Designing a minibinder against Rho6

This site on the small GTP-binding protein Rho6 poses a problem of mixed chemistry. Aromatic and aliphatic side chains offer surface to bury, but charged groups and loop backbone lie among them. An 84-residue helical binder must cover the first kind without stranding the second.

Target sequence: MKERRAPQPVVARCKLVLVGDVQCGKTAMLQVLAKDCYPETYVPTVFENYTACLETEEQRVELSLWDTSGSPYYDNVRPLCYSDSDAVLLCFDISRPETVDSALKKWRTEILDYCPSTRVLLIGCKTDLRTDLSTLMELSHQKQAPISYEQGCAIAKQLGAEIYLEGSAFTSEKSIHSIFRTASMVCLNKPSPMPPKSPVRSLSKRLLHLPSRSELISSTFKKEKAKSCSIM

Starting binder: SRRERRERRQRFLLKLLRALARIFFIIANPDEYKRKYGRSEIRREIKELYRLVKDFSRIFGRRASRQLKKVFRPFIKGIKALLR

Predicted starting complex, target first:
């Protein structure tokens, strides 16, 4: 590793779309990677793009991170975000087992319907709550427990996800950076997927006309910070 | 350049998604929005959405525009209610 010193690292680009139930921790993770400095009007912003630059062991990666609303009210428009995505990060809250049910039912179905050939990574959010007394007491009253790491891995296998990752935006900025660094490496080291069936692929491709993964051009990017931080 | 074109298209898609989300919020909470901003602001939001839908057709072509209209169709009733 030490002999791969690159004064001009190759920059790759990766589009990641985050989905999951409302308040599962998606936006908080993105805010760790980029500062939220964008002023908003009265109407809440529910869709946002963040840009972050990360270094993997081999290269610098520019991430285009699409935050989406998990509210069912936006089910008809959320799929516009999936176009030309390199992966979908399916997020759930380890302190709320019902978000796992949503992942296995609602989110898996939506991903298969709109981007069936796109890789899925399962992300467990709010891992700090595994040791939070009030969370443990509330779950215990419902005869439940926070989702364990091993349970997260099992859910990922059941979903057909590439990998299970977890972290806490509240207590471990390092865990969040590790999640997105790992996600970048998984996405950039995979072979190109086969094109999907015409109707789904046609809608996604024609609707957005976004460049393919092979058109990613490496160059040095400034770190994105406050400029890309918007609350949707 | 290809990079600039991709970035421009992504920014446009974000504007469109935000405009859609604003209209959906207003449809779900019409009295709250009208109380704070009034009817002229609602009309301006609808006008902005319509402009973005027209620009989408120009940028992405007729086929993509037909697919966008399918997404938009279920909300037409709610938009008409906002204007009454």
């Amino acid at each position: 590793m030490k002999e791969r010193r690159a004064p001009q690292p190759v920059v790759a680009r990766c589009k990641l779309v985050l989905v999951g139930d409302v308040q599962c921790g998606k936006t908080a993770m993105l805010q760790v990677l980029a500062k939220d400095c964008y002023p908003e009007t009265y109407v809440p912003t529910v869709f946002e793009n963040y840009t972050a630059c990360l270094e993997t062991e081999e290269q610098r990666v520019e991430l285009s991170l699409w935050d989406t609303s998990g509210s069912p009210y936006y089910d008809n428009v959320r799929p516009l975000c999936y176009s030309d995505s390199d992966a979908v990060l399916l997020c759930f809250d380890i302190s709320r087992p019902e978000t796992v049910d949503s992942a296995l039912k609602k989110w898996r179905t939506e991903i298969l319907d709109y981007c069936p050939s796109t890789r899925v990574l399962l992300i467990g959010c709010k891992t700090d709550l595994r040791t939070d007394l009030s969370t443990l007491m509330e779950l215990s009253h419902q005869k439940q427990a926070p989702i364990s790491y091993e349970q997260g891995c099992a859910i990922a296998k059941q979903l057909g996800a590439e990998i299970y990752l977890e972290g806490s935006a509240f207590t471990s900025e390092k865990s969040i950076h590790s999640i997105f660094r790992t996600a970048s490496m998984v996405c950039l080291n995979k072979p190109s997927p086969m094109p999907p069936k015409s109707p789904v692929r046609s809608l996604s491709k024609r609707l957005l006309h976004l460049p393919s993964r092979s058109e990613l051009i490496s160059s040095t990017f400034k770190k994105e910070k406050a400029k890309s931080c918007s609350i949707m | 350049s290809r990079r600039e074109r991709r970035e421009r298209r992504q920014r446009f898609l974000l504007k469109l998604l935000r405009a859609l989300a604003r209209i959906f919020f207003i449809i779900a909470n019409p009295d709250e929005y009208k109380r704070k901003y009034g009817r002229s602001e609602i009309r301006r939001e609808i006008k902005e959405l319509y402009r973005l839908v027209k620009d989408f057709s120009r940028i992405f072509g007729r086929r993509a525009s037909r697919q966008l209209k399918k997404v938009f169709r279920p909300f037409i009733k709610g938009i008409k209610a906002l204007l009454r």

Every structure and outcome here is computed, and none is confirmed by experiment. Replacements are always in the binder, and each variant is compared with the baseline, the best design so far.

Problem: In the binder's first helix, L14 rests on target E48, N49 and W66, while R18 touches target T45 and forms a salt bridge with E48. How would you describe the impact of L14H with R18W on binding?

Solution: Negative, most likely, so the baseline stays. The variant cannot be placed reliably on the target. Losing the charge pair is a plausible cause, though either replacement could be responsible.

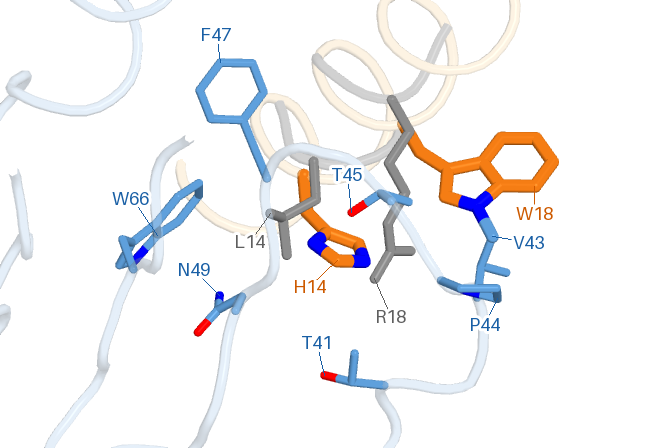
L14H and R18W near target T45, F47, N49 and W66, with old side chains gray, new ones orange and target residues blue. These views use one predicted model apiece and draw its polar contacts as dashes; the text counts only contacts that most of the models share.

Problem: Binder R6 grazes target K15, and binder L13 grazes target W66. What happens to binding when the binder carries R6E and L13W?

Solution: Binding probably deteriorates, and both are dropped. No dependable binding position emerges. Tryptophan may be too bulky, but its effect is entangled with the charge reversal.

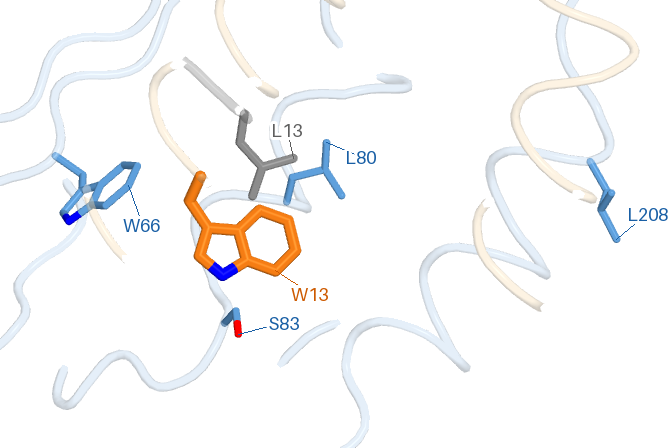
L13W near target W66, L80 and S83.

Problem: Binder F72, in the fourth helix, has no lasting contact with the target. What is the binding outcome of F72L?

Solution: A predicted improvement, and the new baseline. Leucine makes no lasting contact either, but the binder shifts and its Q10 gains a hydrogen bond to target K15. The effect seems indirect, perhaps through packing between the binder's helices.

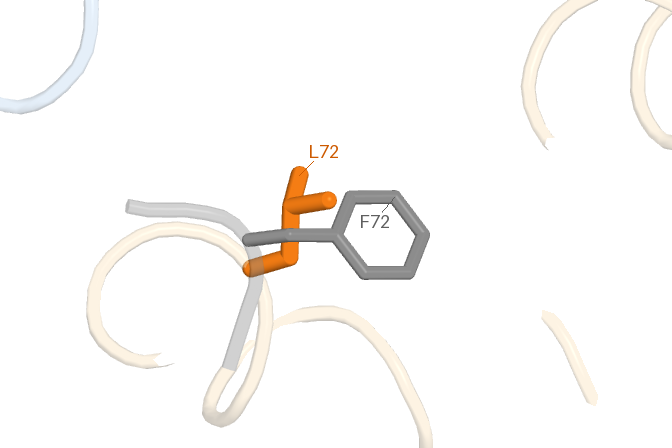
F72L, with no target residue close enough to draw.

Problem: Binder L13 now brushes target W66, L80 and S83. How would you describe the impact of L13W alone?

Solution: Strongly negative, most likely, and the baseline keeps leucine. The complex cannot be modelled with confidence. Light contact need not mean spare room, and the indole ring probably crowds its neighbours.

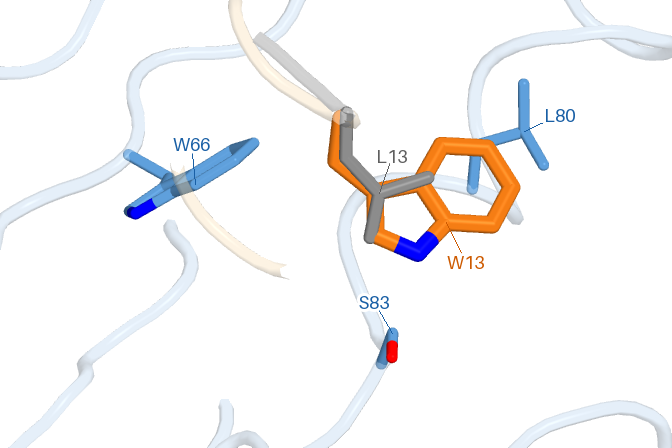
L13W laid onto the baseline's pose, beside target W66, L80 and S83.

Problem: Binder R3 lies near the like-charged target R13, and binder L13 still only skims target W66, L80 and S83. What happens to binding with R3N and L13V?

Solution: It probably stays level, so neither is kept. Asparagine makes no steady contact, and valine settles against target W66 and L80. As the binder shifts, its R9 and Q10 reach target D84, but Q10 loses its bond to target K15. These gains and losses may cancel.

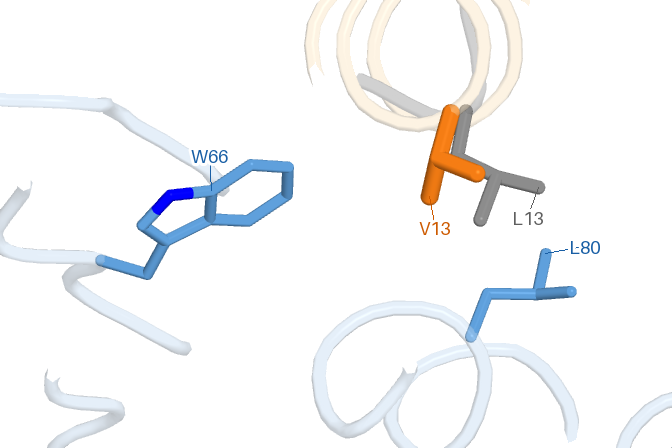
L13V beside target W66 and L80, with the old binder laid onto the new pose.

Problem: Binder R18 forms a salt bridge with target E48. What is the binding outcome of R18L?

Solution: A large predicted reduction, so arginine stays. No trustworthy placement is found. Leucine cannot pair with a carboxylate, and this single replacement suggests that the positive charge matters.

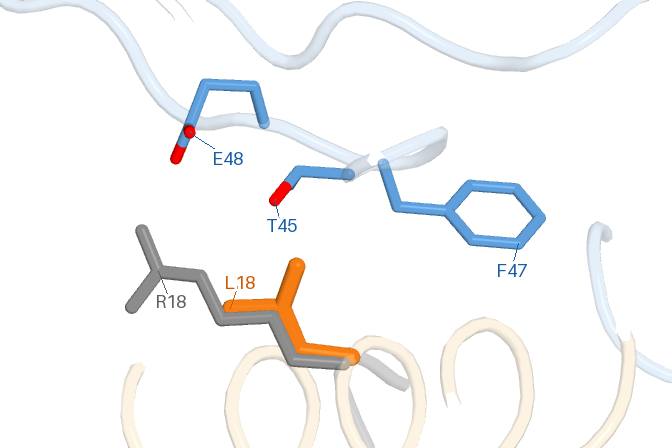
R18L laid onto the baseline's pose, near target T45, F47 and E48.

Problem: Binder L20 touches target V77. Binder F24 lies against target Y73, Y74 and V77, with a backbone hydrogen bond to Y73. How would you describe the impact of L20I with F24L?

Solution: Positive, most likely, and both enter the baseline. Isoleucine keeps target V77, while leucine keeps both tyrosines and the hydrogen bond. The binder shifts, losing its Q10 bond to target K15 and its L17 contact with target W66. The contacts do not explain the gain, though an aromatic ring appears dispensable at 24.

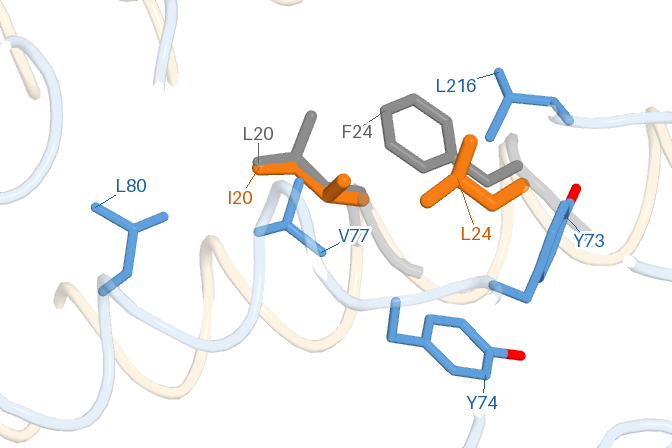
L20I and F24L near target Y73, Y74 and V77, with the old binder laid onto the new pose.

Problem: Binder R18 pairs with target E48, and binder V71 touches target L207 and L210. What happens to binding with R18K and V71I?

Solution: It probably improves, and both are carried forward. Lysine keeps the salt bridge and also nestles against target E48, isoleucine retains target L210, and binder Q10 regains target K15. Unlike tryptophan and leucine, lysine preserves the charge, which may explain its tolerance, but neither replacement can claim the gain alone.

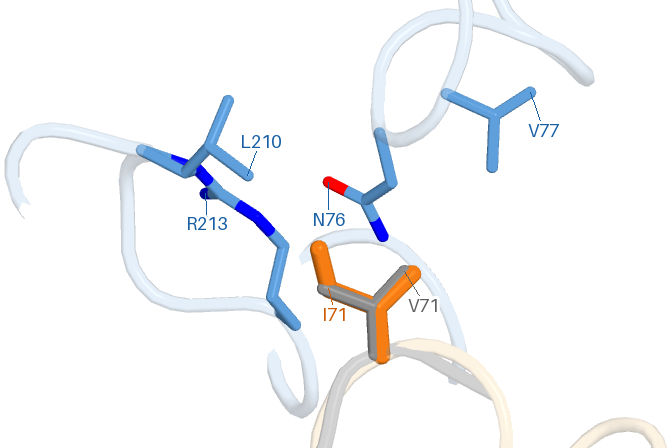
V71I near target N76, V77 and L210, with the old binder laid onto the new pose.

Problem: Binder L14 sits against target F47, E48, N49 and W66. What is the binding outcome of L14R?

Solution: A predicted reduction, leaving the baseline unchanged. Arginine retains only target N49 and W66. The binder moves, and its L17, K18 and F25 lose close packing with target V77, E48 and V43, respectively. A long, charged side chain may be hard to accommodate against these strands.

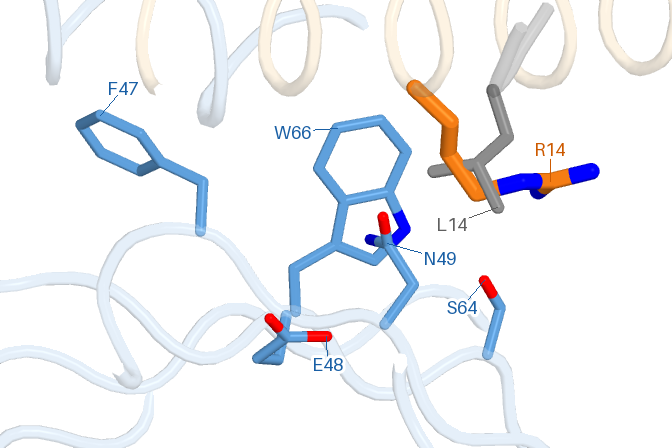
L14R near target F47, E48, N49 and W66.

Problem: Binder F25 covers target V43 and P44, and binder A28 touches target Y73. How would you describe the impact of F25Q with A28K?

Solution: Positive, most likely, and this becomes the baseline. Glutamine only grazes target V46 and Y74, lysine lies against Y73, and binder R6 gains a salt bridge with target D84. Polar side chains may suit this edge of the site, though the distant charge pair could also contribute.

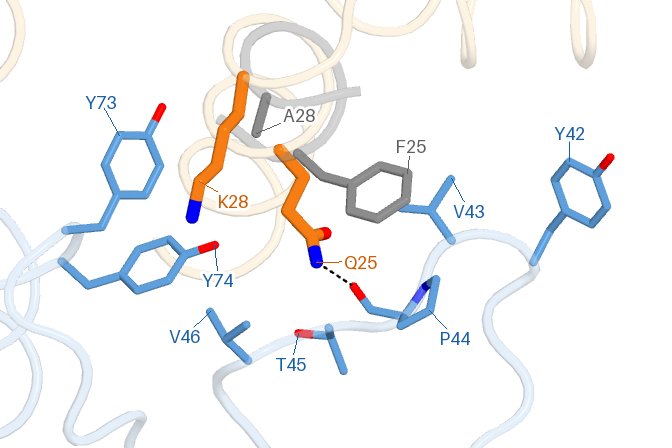
F25Q and A28K near target V43, P44, V46, Y73 and Y74.

Problem: Binder R6 forms salt bridges with target D84 and D86 and hydrogen-bonds to the D84 backbone. Binder E7 pairs with target R13. What happens to binding with R6Y and E7Y?

Solution: It probably deteriorates, and both are discarded. The tyrosines still touch and hydrogen-bond to target D84 and R13, but the salt bridges vanish. The shifted binder adds contacts with target L203 and L208, which apparently cannot make up for the lost charge pairing.

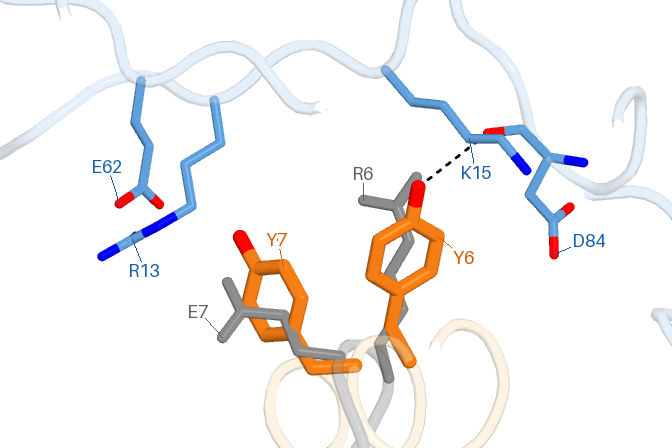
R6Y and E7Y near target R13, K15 and D84, with the old binder laid onto the new pose.

Problem: Binder E7 pairs with target R13, while binder R63 has no steady partner on the target. What is the binding outcome of E7S with R63Q?

Solution: No meaningful shift is predicted, and the baseline stands. The binder moves, and neither new residue holds a target contact. The E7 salt bridge seems expendable, hinting that the tyrosine variant suffers more from losing R6, or from added bulk.

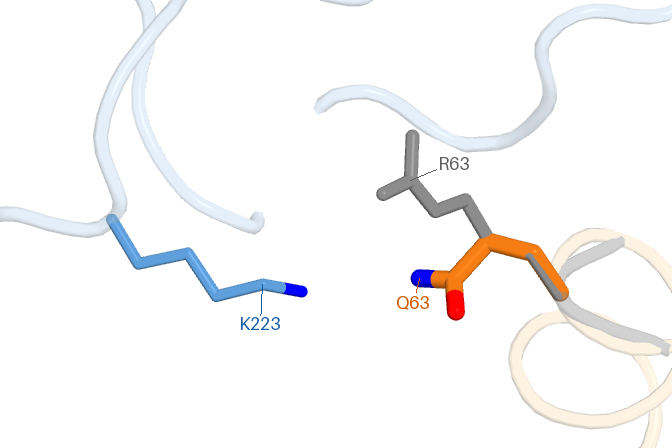
R63Q near target K223, with the old binder laid onto the new pose.

Problem: Binder L14 rests on target N49 and W66, and binder A21 on target V46 and F47. How would you describe the impact of L14G with A21G?

Solution: Positive, most likely, and both join the baseline. The glycines only skim the target, but the binder resettles. Its K18 trades packing against target E48 for contact and a backbone hydrogen bond with T45, and its R22 meets target V43. Glycine usually costs helix stability, yet here the pair may let the helix sit closer.

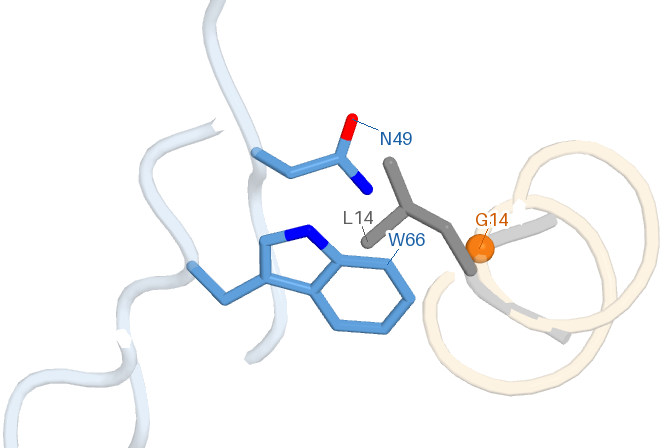
L14G beside target N49 and W66, with the old binder laid onto the new pose.

Problem: Binder G14 lightly touches target N49 and W66. What happens to binding with G14F?

Solution: It probably deteriorates sharply, so glycine stays. The ring contacts target E48, N49 and W66, and the displaced binder gains contact with target L207, but its Q25 loses a hydrogen bond to the target P44 backbone. Bulk here may wedge the helix out of position.

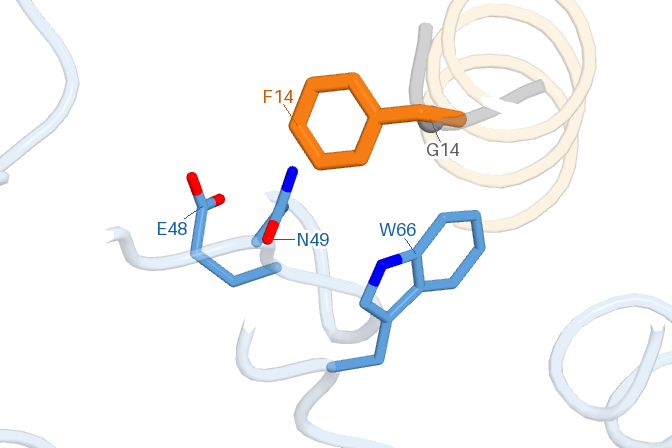
G14F near target E48, N49 and W66.

Problem: Binder L17 lies against target W66, L80 and C81, while binder G78 makes no lasting target contact. What is the binding outcome of L17M with G78L?

Solution: No meaningful shift is predicted, and neither is kept. Methionine exchanges target W66 for F47, and the new leucine finds no steady partner. The binder moves, bringing its Q10 against target K15 while its I71 and F75 leave target V77 and Y73. This looks like an even trade.

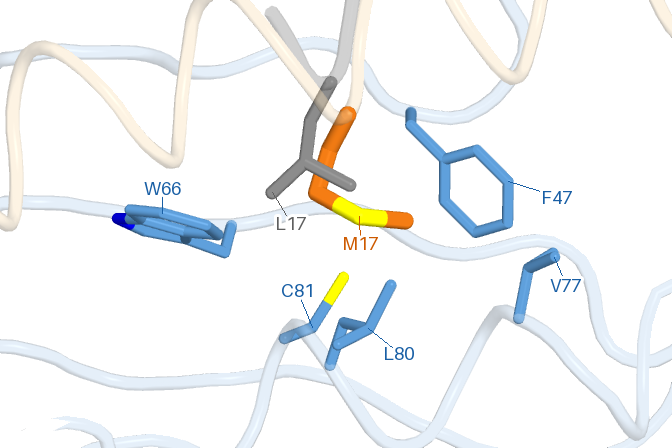
L17M among target F47, W66, V77, L80 and C81.

The best design overall carries L14G, R18K, L20I, A21G, F24L, F25Q, A28K, V71I and F72L. It is predicted to bind far better than the start, with a confidently modelled interface.

Final binder: SRRERRERRQRFLGKLLKAIGRILQIIKNPDEYKRKYGRSEIRREIKELYRLVKDFSRIFGRRASRQLKKILRPFIKGIKALLR

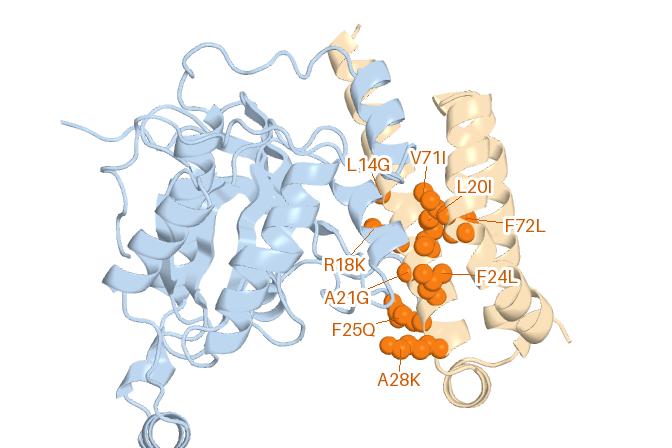
The final complex, with the target pale blue, the binder pale orange and side chains that differ from the start as orange spheres.

What, then, does this target want? The predictions favor a first helix with moderate aliphatic side chains at 13, 17, 20 and 24, covering target W66, L80, C81, V77, Y73 and Y74. They favor glycine at 14 and 21, tested as a pair, and a positive charge at 18 for target E48.

Around that core, the modelled interface uses binder R6 for target D84 and D86, binder Q10 for target K15 and S83, and binder Q25 for the backbone of target P44 and V46. Binder Y33 and Y37 cover the target loop around V43, while binder K28, I71 and F75 meet the target's Y73 and V77 patch.

The predictions argue against tryptophan at 13, arginine or aromatic bulk at 14, losing the charge at 18, and paired tyrosines at 6 and 7. They appear to reward a well-seated helix with matched charges more than larger side chains.